# Substitutions in a nanobody designed against ribosomal protein bL9

The target was bL9, a protein of the large ribosomal subunit, from Candidatus Yanofskybacteria. The modelled site combined β-strands, helices and their adjoining loops.

Target sequence: MKVILLQNVKGFGRIGDIKNVSDGYARNFLFPKSMAKVATDGSLKESEALQKKREASSTAEHETAEKAVVMLKDVSLQFSKKSSKTGTMFSSLTKEEIAKETSKLAGMLVDPDMLDLGEHGEHIKHTGEHMITVNLAPGISTQVKISIKSE

Starting nanobody (VHH): ELQLVESGGGLVQAGGSLTVSCAASGRTSDLVFMAWSRQAPGKERELVAGITDGGVTSYADTVKGRFTISRDNAKNTLYLQMNSLKPEDTAMYYCAANLATGGGYGFGNPYWGQGTQVTVSG

A model of the two together, with the target as the first chain:
């Protein structure tokens, strides 16, 4: 059946899209969760209105991300962590910790998945200076320096 | 209704030191981030230093090692200690703050103070 999406569905489509789906997928997943409704001849106007709403939301997301880049660009974030004599930390600095503090600086929610720690993967284990990438929106990224001092 | 008032600006000789402060009043319970930005004549406003309620500091590369940001949470007062001042540090210095939002996304637009002038001669 043809359906119109009422919200973004990750990996499938965006609000206002018209999709062909199996009846089972629509009835057992999309409709009960208010993610879509049956597309009718009147649904073209609704699709157009939802697409305009999507375009406005995407524009607002871009503006927010560009402001966040200004706050994060050319900045060094300084953390203090307990470490051994060799600089190995007793408790690593995680993406969750970095994202929490970065959100406060950026003025927007930064999800841990927006962080690319490079070779460190999911956490930083050593004191010193580390460069990370913050991916705030499609096509909007900045590099941030993480400075970790021994307590 | 959050209000930010800067003070402590003035004229200083190159190589000198100065401390500027920012008093926050009104809605202060959700101050998750406070910062100093500056704007010189004919230039864009730039972030100088910031500090989170968790104590994480941030500094522009141009001031790192010379400037120290701190906050007194009991007094809701932000400080910037500026050492080894240079003529290029001459600017209007603005206090800024982000509040936490209840919606789970973003902290809203920052609040700004009126600014305090710092002038470095020599």
């Amino acid at each position: 059946m043809k359906v119109i999406l009422l919200q973004n569905v990750k990996g499938f489509g965006r609000i206002g899209d018209i999709k062909n789906v199996s009846d089972g997928y629509a009835r057992n997943f999309l409709f009960p969760k208010s993610m879509a409704k049956v597309a009718t001849d009147g649904s073209l106007k609704e699709s157009e209105a939802l697409q305009k709403k999507r375009e406005a939301s995407s524009t607002a997301e871009h503006e927010t991300a560009e402001k966040a880049v200004v706050m994060l660009k050319d900045v060094s974030l300084q953390f203090s962590k307990k470490s051994s004599k060799t600089g190995t930390m007793f408790s690593s600095l995680t993406k969750e910790e970095i994202a929490k503090e970065t959100s406060k600086l950026a003025g927007m929610l930064v999800d841990p998945d927006m962080l690319d720690l490079g070779e460190h993967g999911e956490h930083i284990k050593h004191t010193g200076e580390h460069m990370i990438t913050v991916n705030l929106a499609p096509g909007i990224s900045t590099q941030v320096k993480i400075s970790i001092k021994s307590e | 209704e959050l209000q930010l008032v800067e003070s402590g600006g003035g004229l200083v000789q190159a190589g000198g030191s100065l401390t500027v402060s920012c008093a926050a009043s009104g809605r202060t319970s959700d101050l998750v981030f406070m910062a100093w930005s500056r704007q010189a004549p004919g230039k864009e406003r730039e972030l100088v230093a910031g500090i989170t309620d968790g104590g994480v500091t941030s500094y522009a590369d141009t001031v790192k090692g010379r400037f120290t940001i701190s906050r007194d949470n009991a007094k809701n007062t932000l400080y910037l200690q500026m050492n080894s001042l240079k003529p290029e540090d001459t600017a209007m210095y603005y206090c800024a703050a982000n509040l936490a939002t209840g919606g789970g996304y973003g902290f809203g637009n920052p609040y700004w103070g009126q600014g305090t002038q710092v002038t470095v001669s020599g």

Numbering is sequential along each chain, not by an antibody scheme. The site included a target strand spanning V75 to F79 and a helix carrying E101, K104 and L105. All structures and binding effects were computed rather than measured. Each candidate was built on the incumbent, the best design so far, and compared with it.

## G54R

Binder G54 lay in CDR2, the second antigen-binding loop. Its contacts were unknown because the starting design could not be placed reliably. Arginine underperformed in silico and left the placement uncertain, so contacts offered no explanation.

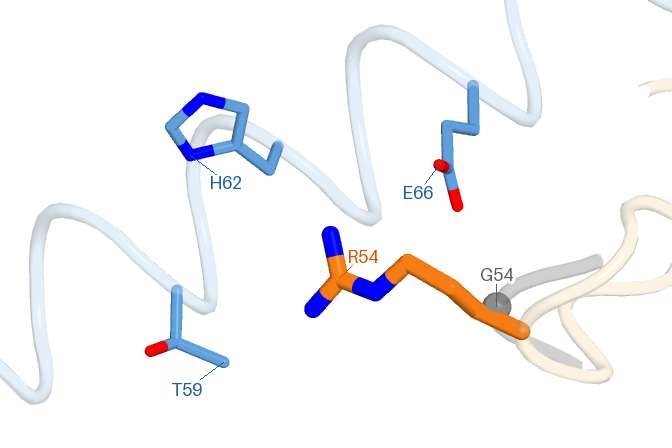
G54R near target T59, H62 and E66, with the old binder overlaid on the new pose (old side chain gray, new orange, target blue). Each close-up shows one of several predicted models, with close polar atoms joined by dashes; the description keeps to bonds found in a majority of the models.

## V32W/S58V/G106H

These substitutions changed one residue in each CDR, none with known contacts. Together they were predicted to be deleterious. No dependable pose emerged to suggest why.

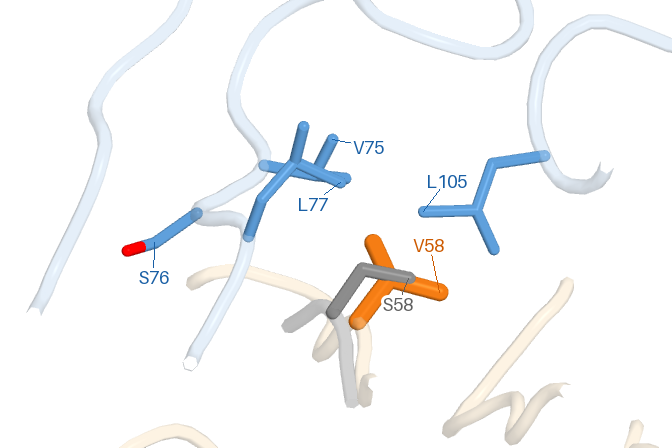
S58V near target V75, S76, L77 and L105.

## T52N/Y105L/N109E

Binder T52 in CDR2, and Y105 and N109 in CDR3, likewise had no assigned partners. The candidate underperformed in silico. Its pose was also unresolved, and the starting design remained the incumbent.

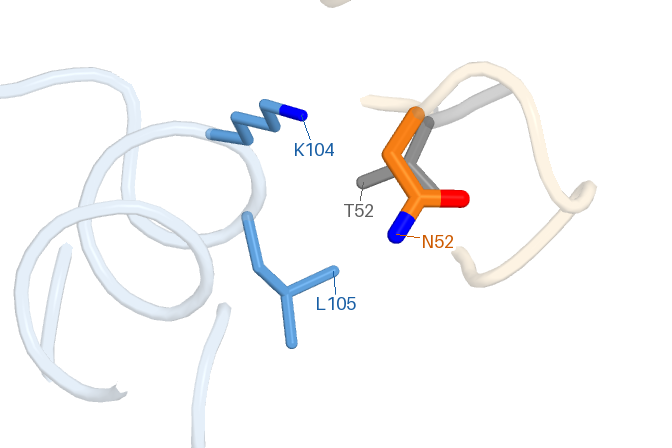
T52N near target K104 and L105, with the old binder overlaid on the new pose.

## T57L

Leucine replaced a CDR2 threonine whose contacts were unknown. The substitution was predicted to be strongly beneficial and was carried forward. In a now credible pose, binder L57 rested against target Q78, and their backbones formed a hydrogen bond, as paired strands do. Threonine has the same backbone groups, so leucine's longer nonpolar side chain probably helped stabilize the pairing.

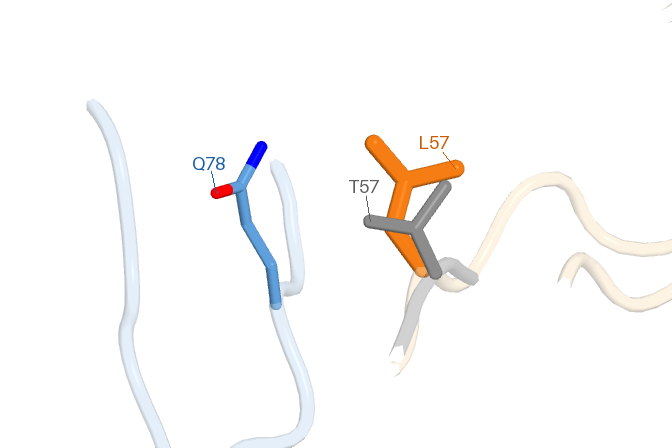
T57L beside target Q78.

## V56H

Binder V56, in CDR2, nestled against target F79 and E101, between strand and helix. Histidine underperformed badly in silico. The reliable pose was lost, perhaps because a larger, polar ring did not fit that space.

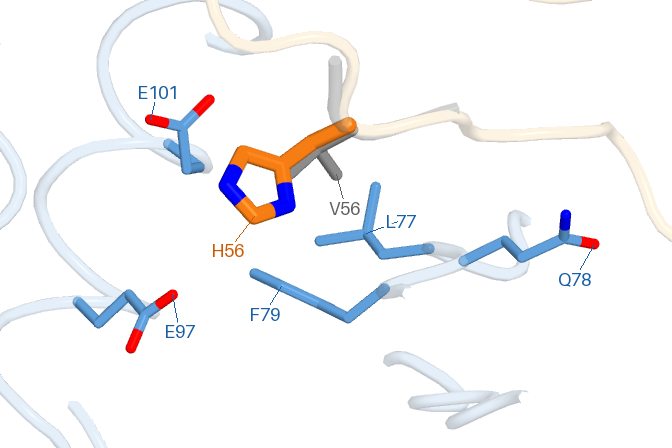
V56H overlaid on the earlier pose, with target L77, Q78, F79, E97 and E101.

## F33W/V56G/L57F

Binder F33, in CDR1, touched target K104 and L105, while binder V56 and L57 met target Q78, F79 and E101. Replacing all three was predicted to be strongly deleterious. The binder could no longer be placed with confidence. Crowding by larger rings or loss of valine's packing could each have contributed.

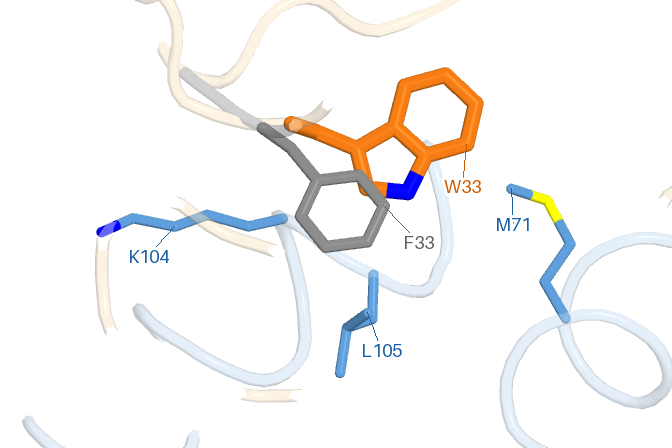
F33W near target M71, K104 and L105.

## G55S/L57Q/N98D

Binder G55 grazed target Q78, the partner of binder L57, and N98 in CDR3 hydrogen-bonded to the backbone of target K104. This candidate underperformed by a wide margin in silico. Binder Q57 kept the backbone pairing and added a hydrogen bond to target Q78, but binder D98 had no stable partner, and some packing against target K104 and V75 disappeared. Those losses may have outweighed the added bond.

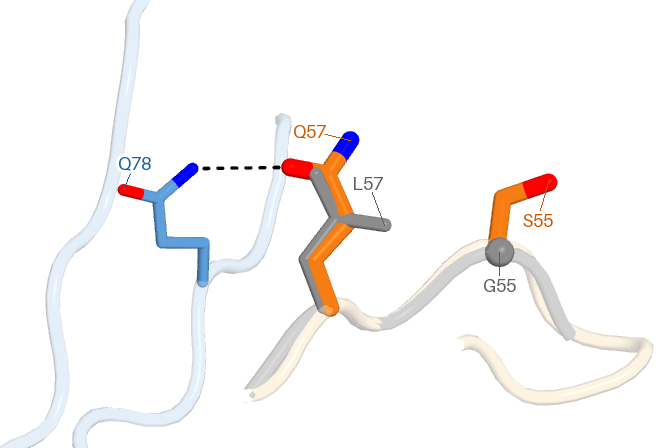
L57Q and G55S beside target Q78.

## V32I

In CDR1, V32 leaned on target K104. Isoleucine was predicted to be neutral and was not kept. It made the same contact, suggesting that the extra methylene fitted but added little.

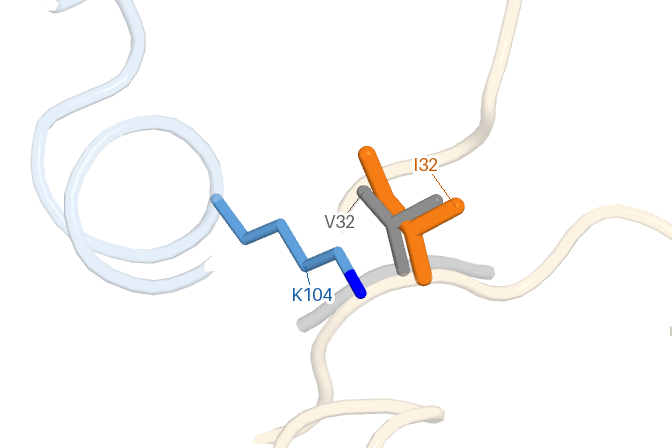
V32I beside target K104.

## V32I/V56S/L57N

Binder V32 contacted target K104, while binder V56 and L57 lay against target Q78, F79 and E101. In silico, the combination underperformed. The pose shifted: binder S56 hydrogen-bonded to target E101 and the Q78 backbone, and binder N57 paired with target S76 instead of Q78, while binder Y59 lost its bond to target S76. Since V32I alone was neutral, the polar CDR2 substitutions were the likelier cause.

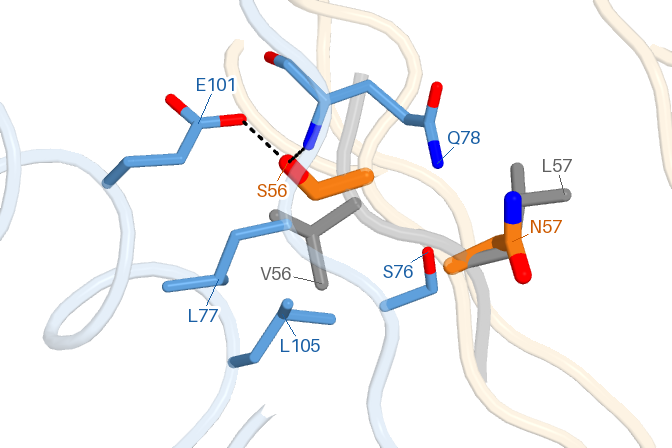
V56S and L57N with target S76, L77, Q78, E101 and L105, the old binder overlaid on the new pose.

## F33S

The ring of binder F33 lay across target K104 and L105. Exchanging it for serine was predicted to be neutral, and the incumbent stayed. Serine still touched target K104 and hydrogen-bonded to its backbone, while binder T52 and D53 gained packing on the helix. These contacts plausibly compensated for the ring.

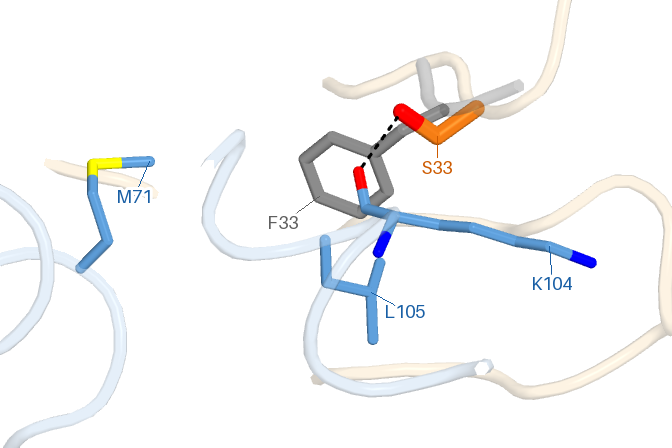
F33S near target M71, K104 and L105.

## D53E

D53, in CDR2, formed a salt bridge with target K104 while close to the like-charged target E101. Glutamate was predicted to be strongly deleterious. The bridge survived, but binder L57 and D61 lost their packing against target Q78 and D74, respectively. The longer side chain may have disturbed the fit along the strand despite conserving the charge.

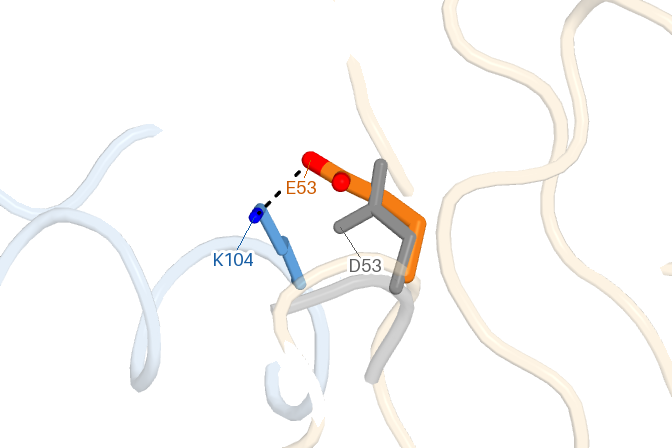
D53E beside target K104.

## L57I

Binder L57 held target Q78 through both backbone and side chain. Its isomer isoleucine underperformed in silico. The backbone bond persisted, but packing against target Q78 vanished, as did framework packing against target V75 and D74. Isoleucine, like threonine, branches next to the backbone, a shape that apparently suited this position less well.

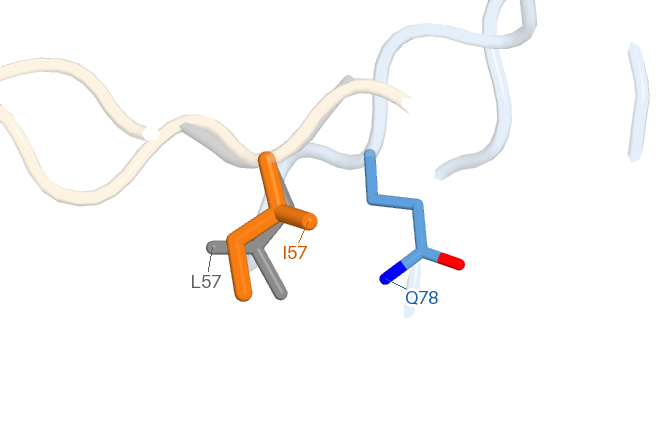
L57I beside target Q78.

## V56W

Tryptophan replaced the binder valine that touched target F79 and E101. The candidate greatly underperformed in silico. As with histidine, no trustworthy pose remained, consistent with limited room between strand and helix.

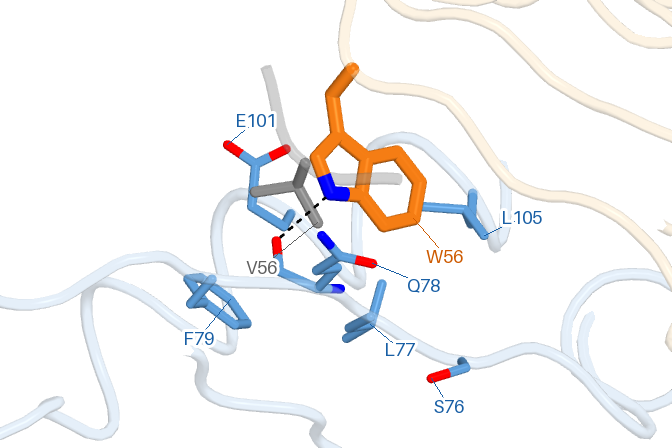
V56W overlaid on the earlier pose, with target S76, L77, Q78, F79, E101 and L105.

## S58G/Y105F/F107Y

Binder S58 brushed target V75 to L77 and L105. In CDR3, Y105 had no steady partner, and F107 covered target S103, K104, G107 and M108. The set was predicted to be deleterious. Yet binder F105 gained helix packing and Y107 hydrogen-bonded to the backbone of target L109, so the contacts did not explain the result. Glycine's flexibility was one possible cost.

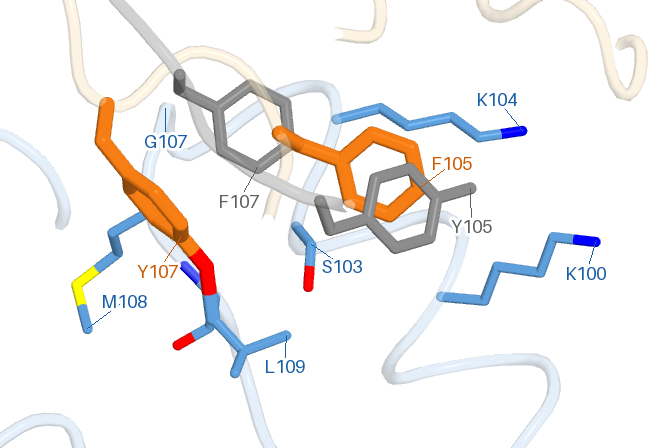
F107Y and Y105F near target K100, S103, K104, G107, M108 and L109.

## S58A

In CDR2, S58 only skimmed target V75, S76, L77 and L105, a mostly nonpolar patch. The alanine variant outperformed the incumbent in silico and replaced it. Its methyl group settled against target L105. Removing a hydroxyl from greasy surroundings probably helped, since burying an unpaired polar group is costly.

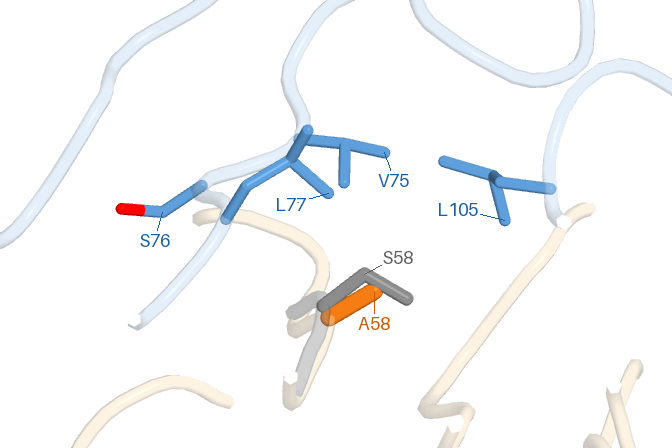
S58A near target V75, S76, L77 and L105.

## L31I/V32I/F107D

Binder L31 had no lasting contact, V32 met target K104, and binder F107 covered the helix end and following loop. The combination was predicted to be neutral and was not retained. Binder D107 made only glancing contact and A58 left target L105, but binder Y105 gained helix packing and N98 bonded to the backbone of target L105, possibly offsetting those losses.

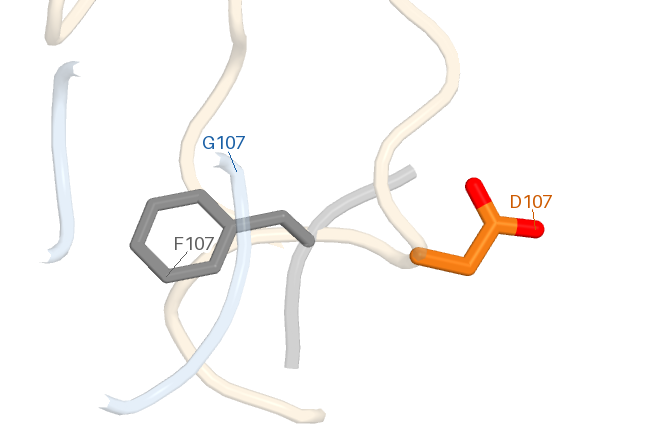
F107D near target G107, with the old binder overlaid on the new pose.

## T52S/V56T/A58P

Binder T52 hydrogen-bonded to target E101 and touched K104. Binder V56 met target F79 and E101, and binder A58 met target L105. Changing them together was predicted to be strongly deleterious, and the pose became uncertain. Proline, which lacks a backbone NH, may have distorted the binder's strand, although no candidate isolated it.

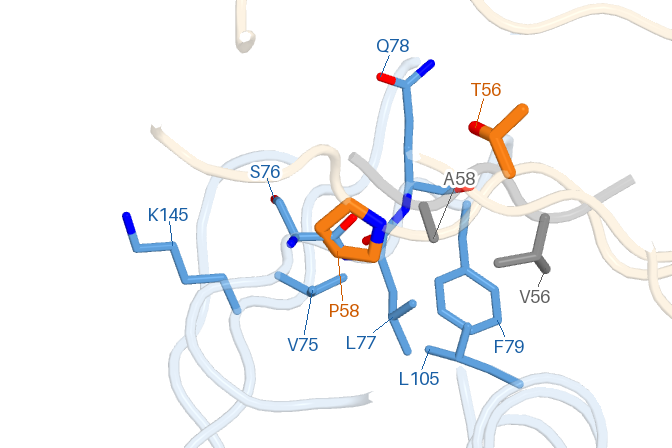
A58P and V56T overlaid on the earlier pose, with target V75 to F79, L105 and K145.

## N98S/G102R/F107S

Within CDR3, N98 bonded to the backbone of target K104, binder G102 had no stable partner, and binder F107 covered the helix end and loop. This candidate outperformed the incumbent in silico and was kept. Both serines made only light contact, R102 made no steady one, and A58 lost its packing. However, binder Y105 now lay against target S103 and G107, and framework L47 reached target M71. Smaller side chains may have let the binder reseat, but no single substitution could be credited.

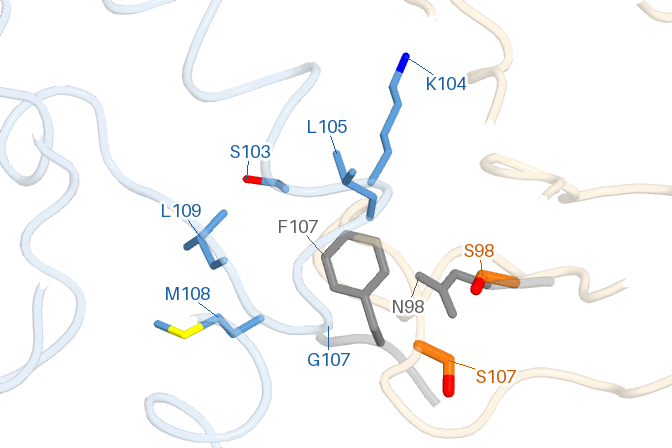
F107S and N98S near target S103, K104, L105, G107, M108 and L109.

## The final design and what the target favored

The best design carried T57L/S58A/N98S/G102R/F107S and far outperformed the start in silico.

Final sequence: ELQLVESGGGLVQAGGSLTVSCAASGRTSDLVFMAWSRQAPGKERELVAGITDGGVLAYADTVKGRFTISRDNAKNTLYLQMNSLKPEDTAMYYCAASLATRGGYGSGNPYWGQGTQVTVSG

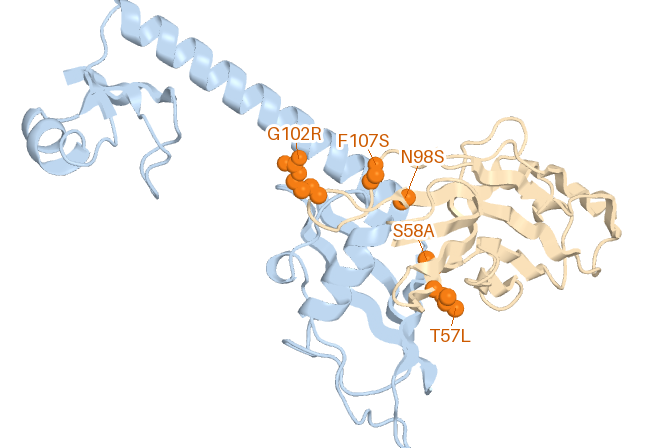
The final complex, with the target pale blue, the binder pale orange and side chains differing from the start as orange spheres.

The predictions favored a binder that paired its backbone along the target strand and adjoining loop, with binder L57, Y59 and D61 bonding to target Q78, S76 and D74. Framework D61 and K64 added salt bridges to target K145 and E129. On the helix, binder T52 bonded to target E101, binder D53 bridged to target K104, and binder Y105 and G106 engaged the region around target S103.

The preferred binder side chains were leucine at 57, compact valine at 56, small nonpolar alanine at 58 and short, acidic aspartate at 53. Position 32 tolerated isoleucine, and neither 33 nor 107 required a ring. The predictions disfavored bulky rings at 56, β-branching at 57, a longer acid at 53 and, less certainly, polar replacements at 56 and 57 or proline at 58.